The target was an outer membrane efflux protein from Flavobacteriaceae.

Target sequence: MRNAKVNLEAQKILKEQLLVSIVRDFNNAWDDYENKLSVYRLQEHNIKTAQNNFDRTEEQFKLGQINSIEFRQAQINLLNAELSRNQAKYLAKIAEMQMLQISGDLLNIEF

Starting nanobody, numbered sequentially along the chain: QVQLVESGGGLVQAGGSLRLSCAASGYPVSRAIEGWYRQAPGKERELVAGIVGYFGITYYADSVKGRFTISRDNAKNTVYLQMNSLKPEDTAVYYCAAVRPGGGAYFYWGQGTQVTVSS

Co-folded model of the target and the binder:
Amino acid sequence: MRNAKVNLEAQKILKEQLLVSIVRDFNNAWDDYENKLSVYRLQEHNIKTAQNNFDRTEEQFKLGQINSIEFRQAQINLLNAELSRNQAKYLAKIAEMQMLQISGDLLNIEF
Amino acid sequence: QVQLVESGGGLVQAGGSLRLSCAASGYPVSRAIEGWYRQAPGKERELVAGIVGYFGITYYADSVKGRFTISRDNAKNTVYLQMNSLKPEDTAVYYCAAVRPGGGAYFYWGQGTQVTVSS
Repeated sequence: MRNAKVNLEAQKILKEQLLVSIVRDFNNAWDDYENKLSVYRLQEHNIKTAQNNFDRTEEQFKLGQINSIEFRQAQINLLNAELSRNQAKYLAKIAEMQMLQISGDLLNIEF
Repeated sequence: QVQLVESGGGLVQAGGSLRLSCAASGYPVSRAIEGWYRQAPGKERELVAGIVGYFGITYYADSVKGRFTISRDNAKNTVYLQMNSLKPEDTAVYYCAAVRPGGGAYFYWGQGTQVTVSS
């Protein structure tokens, strides 16, 4: 009887400590996600710039105003921008999945 | 003040469909984790579906995967649960909930809406 009451209080304290820890992990994961999203938004902007530069350079190449080395560099710059944007998007999506997983841990403690 | 208001529950025959809505106020749904939870009589509350973040990554419990679809409309600040191919086992009170960063880790809960699936 006394042991049952003491065990119940110990379980309440343990739940509170776990909740504090999981809340910290959730807030840290959210900060990481916001950082990754910020990088993705920057890369979205960069790809637009690289696309505009490629479109201009392609027209100049067709008109004989630049050489094939200059045109190839614009192609490479656009490809690299696309790869960087896709990687940033993937990392941000993974961070969203991690936040979703941690939110499930919050549910298990709340109930 | 965060508020969540569910609607769309009701009585439906097995195999039928319902669409639940959760109108949120006090925060943008795109900057939180929203979920639909359900509690059947004599059972514990369980996560049914969730949606998170800018990209709207979703989660579904195995028991509803392929039948339920969570979505949101950021302009209306509303989260939806489309429930298709309903079974009597889906009978429960359905709750909308949200979890937000930066505060105490409270789930913000709506009042619940009853879904009853008759055979």

All structures and binding outcomes reported here are computed predictions, and none has been tested by experiment.

The first candidate, V52R/G103I, was predicted to bind the target less well than the starting design. Val52, in the nanobody's CDR2, had rested against target Glu96 and Met99, while Gly103 in CDR3 had only grazed target Val23 and Asn27. The variant could not be placed reliably on the target, so its contacts were unknown. A long, charged arginine may have fitted poorly in the space occupied by valine, or isoleucine may have restricted a loop that relied on glycine's flexibility. The two effects could not be separated, and the starting design was retained.

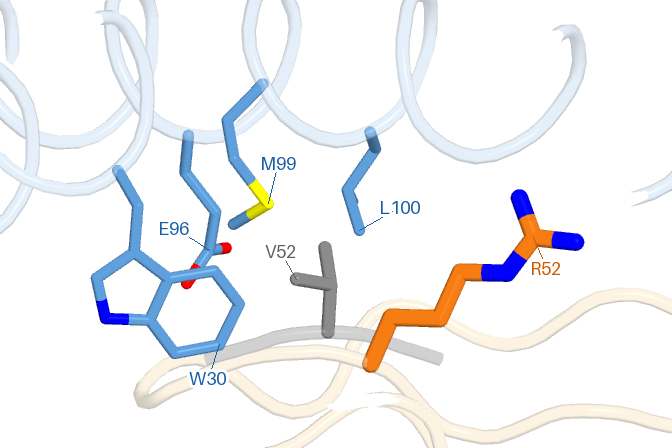
The V52R site near target Trp30, Glu96, Met99 and Leu100, with the old side chain in gray, the new one in orange and target residues in blue. The close-ups each come from a single predicted structure, whose polar contacts are dashed; the text counts only contacts that most of the models share.

Carrying G53Q/Y54L, the binder formed a predicted interaction far weaker than that of the starting design. In CDR2, Gly53 had lain at the edge of contact with target Tyr33 and Glu96. Its neighbour Tyr54 had made backbone hydrogen bonds to both and had packed against target Leu37. No dependable binding pose emerged for the variant. Since leucine can in principle make the same backbone bonds as tyrosine, the loss more plausibly came from removing the aromatic ring, from crowding the turn with glutamine, or from both. The pair was discarded.

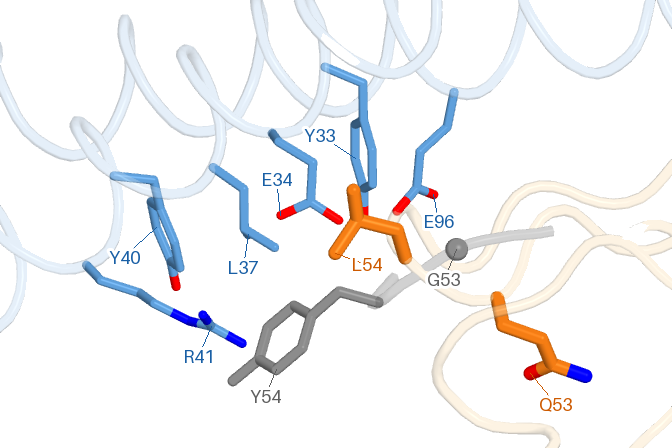
G53Q/Y54L laid onto the earlier design's pose, with target Tyr33, Glu34, Leu37, Tyr40, Arg41 and Glu96.

With G56R present, the binder's hold on the target was expected to loosen. Gly56 sat in the same stretch of CDR2 and made only marginal contact with target Glu96. An arginine near a glutamate might have formed a salt bridge, but the variant's position on the target was too uncertain to show one. Glycine can adopt backbone angles that are costly for other residues, and the turn may have depended on this freedom. Gly56 was kept.

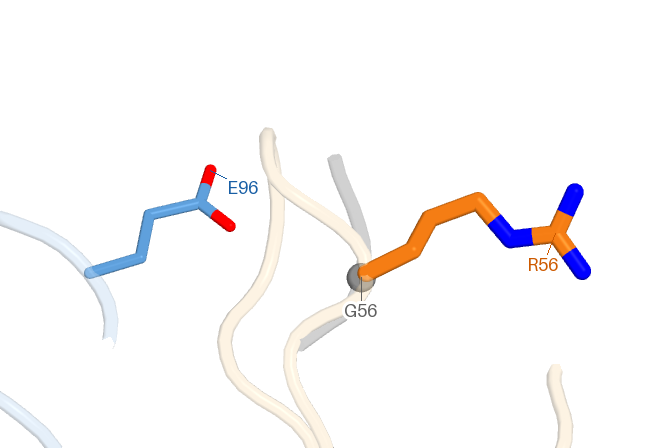
G56R laid onto the earlier design's pose, beside target Glu96.

When G50N/V99I was modelled, the complex was stabilized. At the base of CDR2, Gly50 had scarcely reached target Leu100, whereas asparagine packed against it. In CDR3, Ile99 preserved the valine's contact with target Phe26 and extended to Ser103. Binder Val52 also came to lie against target Leu100, while binder Tyr59 lost its contact with that residue. Both mutations added a modest amount of volume and probably filled spare room at the interface, although neither could be credited individually. This candidate became the best design so far, and both mutations were carried forward.

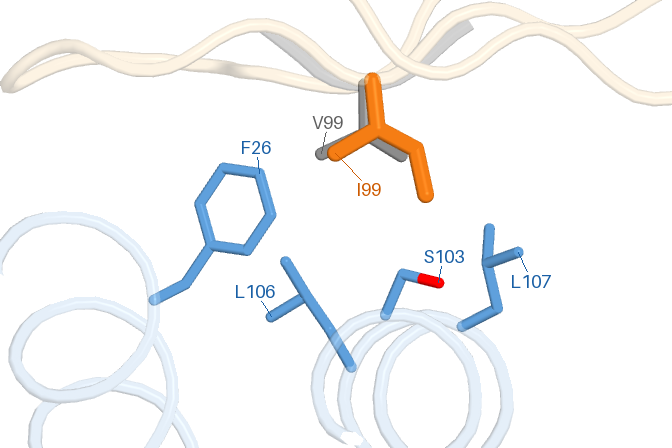
The V99I site, with target Phe26, Ser103, Leu106 and Leu107.

Introduced into this binder, Y106S was a predicted improvement for binding. Tyr106 in CDR3 had packed against target Val23, and the serine made no persistent contact with the target. Binder Ala105 took over the contact with Val23, however, and binder Gly103 gained a backbone hydrogen bond to target Asn27. Contacts between binder Phe55 and target Leu37, and between binder Pro101 and target Phe26, were lost. Removing the bulky ring appeared to let CDR3 settle more favorably against the helix, which would explain how a residue could help by giving up its own contact. Y106S joined the best design so far.

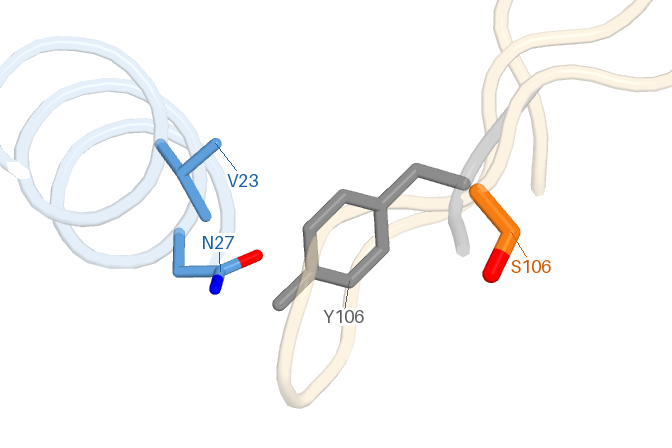
The Y106S site, with target Val23 and Asn27.

The P101T/A105L variant, modelled in complex with the target, appeared to be a much weaker binder than the best design so far. Both CDR3 side chains nevertheless gained contacts. Thr101 remained against target Trp30, as the proline had been, and added a hydrogen bond to Asn27. Leu105 kept the alanine's contacts with target Val23 and Phe26 and also reached Leu106. At the same time, binder Gly102 and Gly103 lost their backbone hydrogen bonds to target Asn27. The loop had probably shifted, through loss of the rigid proline or through the added bulk of leucine, and the new contacts did not appear to compensate. Neither mutation was kept.

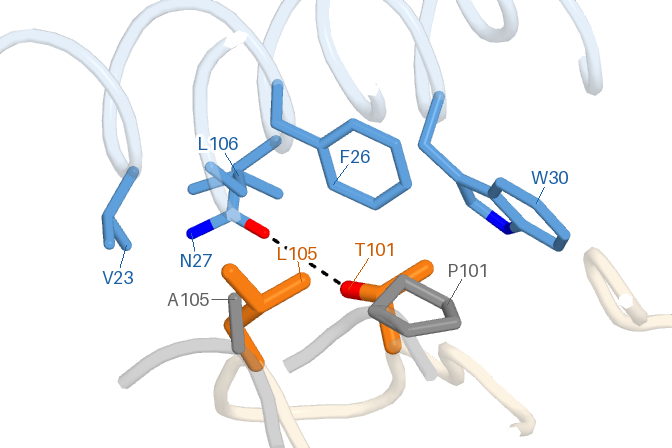
P101T/A105L, with target Val23, Phe26, Asn27, Trp30 and Leu106.

The next candidate, I33W/F107W, was predicted to bind far less well than the best design so far. Ile33 in CDR1 had been seated among target Phe26, Met99 and Leu100, and Phe107 in CDR3 had lain against target Leu106, Leu107 and Glu110. With tryptophan at both positions, the modelling yielded no trustworthy arrangement of the two proteins. These largely hydrophobic sites were already occupied, and one or both may have lacked room for an indole ring. The pair was rejected.

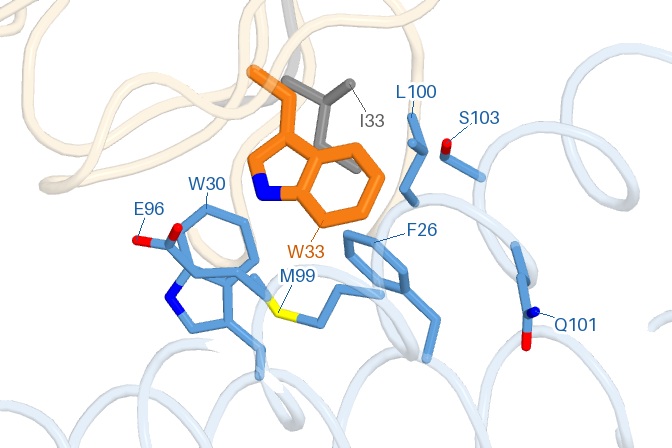
The I33W site, with target Phe26, Trp30, Glu96, Met99, Leu100, Gln101 and Ser103.

Carrying I57S, the binder formed a stronger predicted interaction than the best design so far. Ile57 in CDR2 had packed against target Lys93, Glu96 and Met97 and had made a backbone hydrogen bond to Glu96. Serine gave up Lys93 and Met97, but it preserved the packing and backbone bond with Glu96 and added a side-chain hydrogen bond to the same residue. A small hydroxyl-bearing side chain probably suited the neighbourhood of this carboxylate better than a branched hydrocarbon did. I57S was adopted alongside G50N/V99I/Y106S.

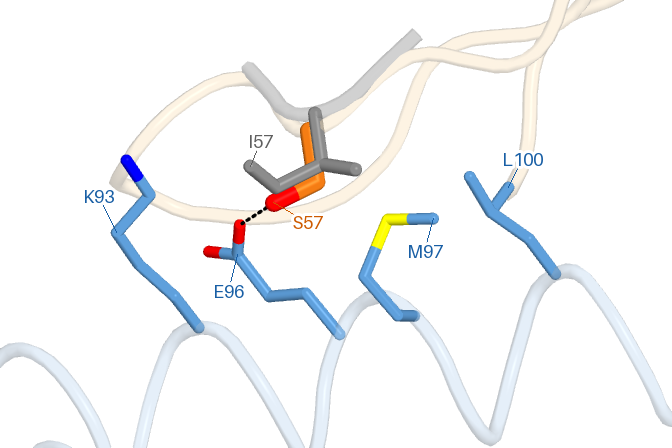
The I57S site, with target Lys93, Glu96, Met97 and Leu100.

With S30G present, the binder's computed hold on the target was about the same. Neither the original serine nor the glycine at this CDR1 position made a lasting contact with the target. The neutral result was consistent with a residue outside the interface, where a little extra flexibility cost nothing evident. Ser30 was left in place.

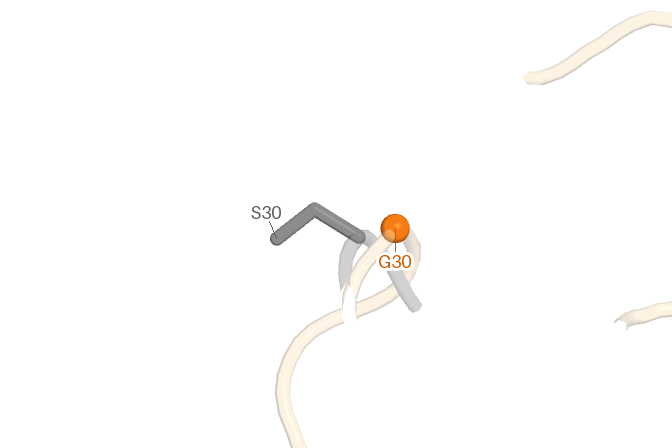
The S30G site, with no target residue close enough to be drawn.

When G102R was modelled, the stability of the complex was essentially unaffected. Arg102 in CDR3 made the same backbone hydrogen bond to target Asn27 as the glycine had, and its charged group found no steady partner. Elsewhere, binder Asn50 gained a hydrogen bond to target Ser103 and binder Ala105 reached target Leu106, without a clear net benefit. This position seemed to contribute through its main chain and could therefore accommodate a large side chain. The mutation was not carried forward.

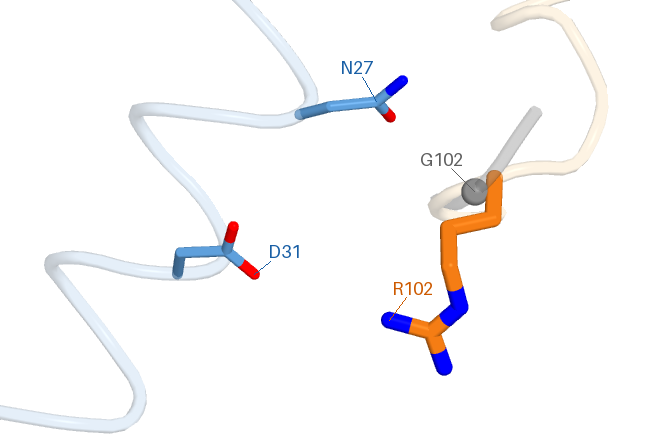
The G102R site, with target Asn27 and Asp31.

Introduced into the best design so far, A105P was a neutral change for predicted binding. Ala105 in CDR3 had packed against target Val23 and Phe26, whereas proline lost both contacts and only brushed Glu110. The contacts alone did not explain why this carried no evident penalty. The alanine's packing may have been a minor contribution, or a stiffer loop may have offset its loss. Ala105 was retained.

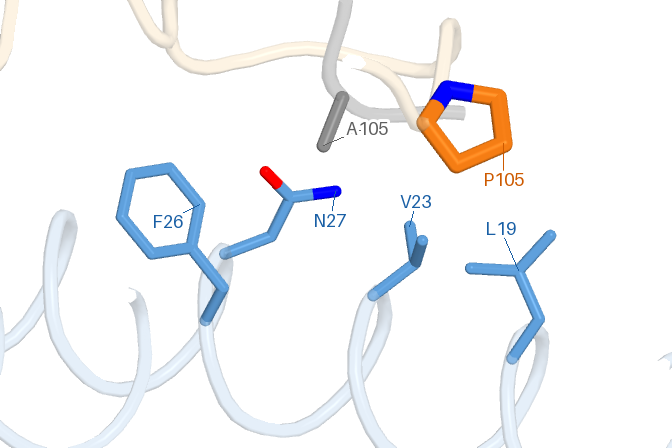
The A105P site, with target Leu19, Val23, Phe26 and Asn27.

In its modelled complex, the N50I variant appeared to be a weaker binder than the best design so far. Isoleucine at this CDR2 position kept the asparagine's contact with target Leu100 and added Leu107, but the surrounding packing was rearranged. Binder Ile33 gained target Trp30 and Ser103, and binder Tyr59 regained Leu100. In exchange, binder Val52 lost target Trp30 and Glu96, and the framework residue Trp109 lost target Leu107. The branched side chain may have displaced its neighbours from better positions, so that greater hydrophobicity brought no advantage even beside two leucines. Asn50 was kept.

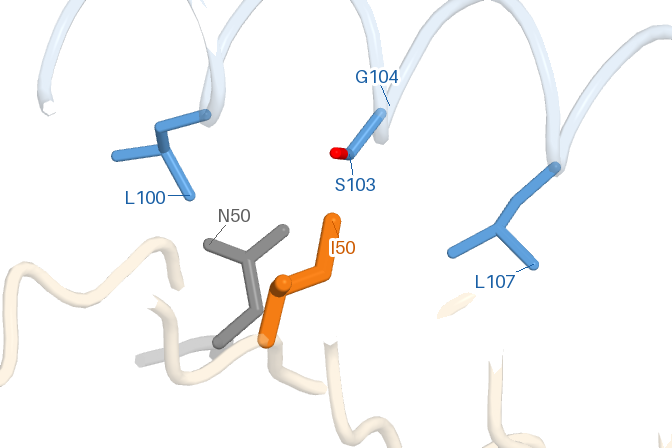
The N50I site, with target Leu100, Ser103, Gly104 and Leu107.

The R100K candidate was predicted to bind about as well as the best design so far. Arginine and lysine at this CDR3 position each made only glancing contact with target Phe26. The exchange preserved a long, positively charged side chain at a site that apparently contributed little to the interface, and Arg100 remained.

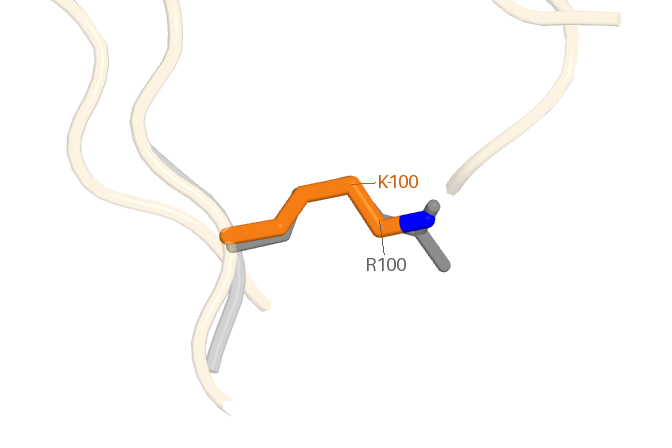
The R100K site, with no target residue near enough to be shown.

Carrying G53R, the binder formed a predicted interaction far weaker than that of the best design so far. Where Gly53 in CDR2 had only skirted target Tyr33 and Glu96, arginine packed against Trp30 and Tyr33 and formed a salt bridge with Glu34. It also brought its positive charge close to target Arg41. Binder Val52 lost target Trp30, while binder Ile33 gained Trp30 and Ser103 and binder Tyr54 gained Tyr40. Charge repulsion may have contributed, but the earlier candidate with neutral glutamine here had also fared very poorly. Although that candidate included Y54L, a lack of room for a long side chain would fit both results. Gly53 was retained.

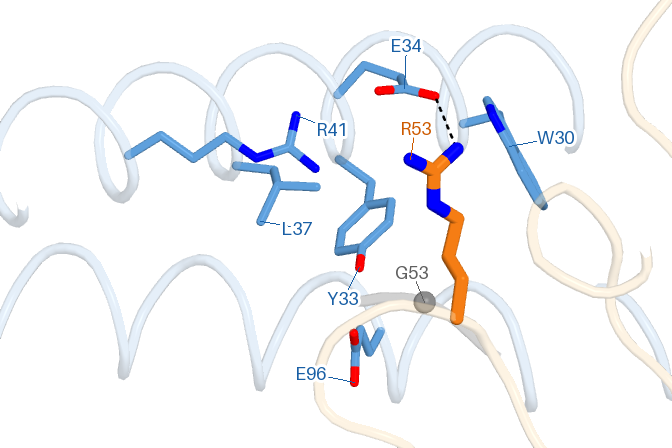
The G53R site, with target Trp30, Tyr33, Glu34, Leu37, Arg41 and Glu96.

With F55Y present, the binder's hold on the target was expected to slacken. Like Phe55, the tyrosine in CDR2 packed against target Tyr40, Lys89, Ala92, Lys93 and Glu96 and made a backbone hydrogen bond to Glu96. The only new contact was a hydrogen bond between binder Asn50 and target Ser103, so the contacts did not account for the decline. One possibility was that the added hydroxyl became partly buried without finding a hydrogen-bonding partner. Phenylalanine was kept.

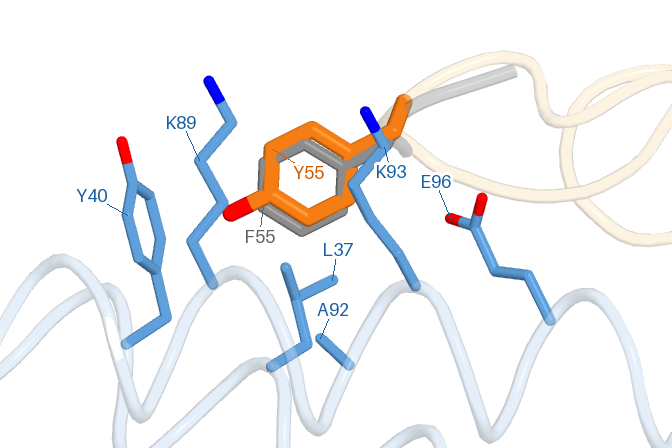
The F55Y site, with target Leu37, Tyr40, Lys89, Ala92, Lys93 and Glu96.

When S57H was modelled, the complex was greatly destabilized relative to the best design so far. Histidine at this CDR2 position kept both kinds of hydrogen bond to target Glu96, but it packed against Lys93 and Met97 instead of Glu96. Binder Gly56 gained a backbone hydrogen bond to target Glu96, binder Ile33 gained target Trp30 and Ser103, and binder Val52 lost Trp30. Hydrogen bonding alone therefore could not explain the advantage of serine. Both isoleucine and histidine reached Lys93 and Met97 and both fared worse, suggesting that small size mattered here. Ser57 was retained.

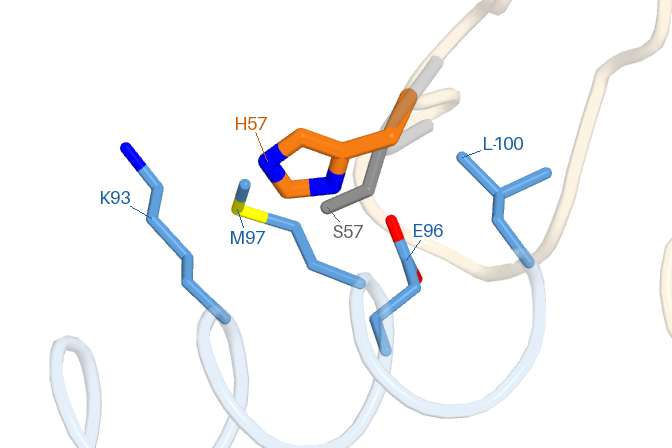
The S57H site, with target Lys93, Glu96, Met97 and Leu100.

The best design overall carried G50N/I57S/V99I/Y106S. It was predicted to bind far better than the starting nanobody, and its interface was modelled with confidence.

Final sequence: QVQLVESGGGLVQAGGSLRLSCAASGYPVSRAIEGWYRQAPGKERELVANIVGYFGSTYYADSVKGRFTISRDNAKNTVYLQMNSLKPEDTAVYYCAAIRPGGGASFYWGQGTQVTVSS

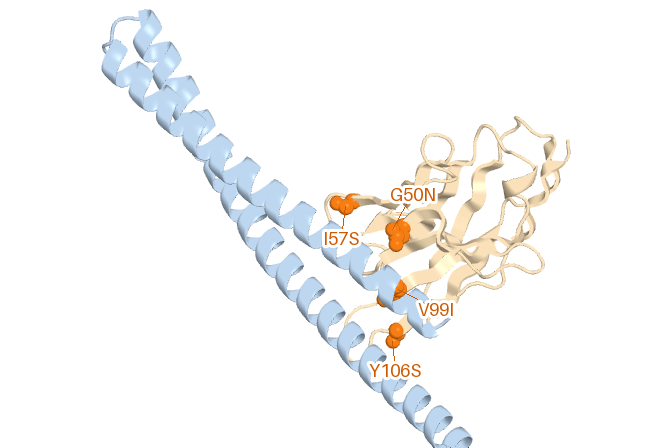
The final complex, with the target in pale blue, the binder in pale orange and the side chains that differ from the start as orange spheres.

Taken together, the predictions favored a binder that covered the target's hydrophobic helical surface with closely fitting side chains. Binder Ile33, Asn50, Val52 and Ile99 shared the patch formed by target Phe26, Trp30, Met99, Leu100 and Ser103, while the aromatic binder residues Tyr37, Phe107 and Trp109 covered target Leu106, Leu107 and Phe111. Target Glu96 was the main polar anchor, engaged by backbone hydrogen bonds from binder Tyr54, Phe55 and Ser57. In that loop the models preferred phenylalanine at 55, a small hydroxyl-bearing residue at 57 and glycine at 53 and 56. Binder Arg31 supplied a salt bridge to target Glu34. In CDR3, the favored arrangement had Pro101 against target Trp30, a small residue at 106, and backbone hydrogen bonds from positions 102 and 103 to target Asn27.

The predictions argued against long or bulky side chains at binder positions 53, 56 and 57, isoleucine at 50, an added hydroxyl at 55, paired tryptophans at 33 and 107, and changes that pulled CDR3 away from target Asn27. The single substitutions tried at binder positions 30, 100, 102 and 105 were tolerated but offered no predicted gain. New contacts were a poor guide when they disturbed the existing fit, and the models favored a smaller side chain where it appeared to let a loop sit better against the target.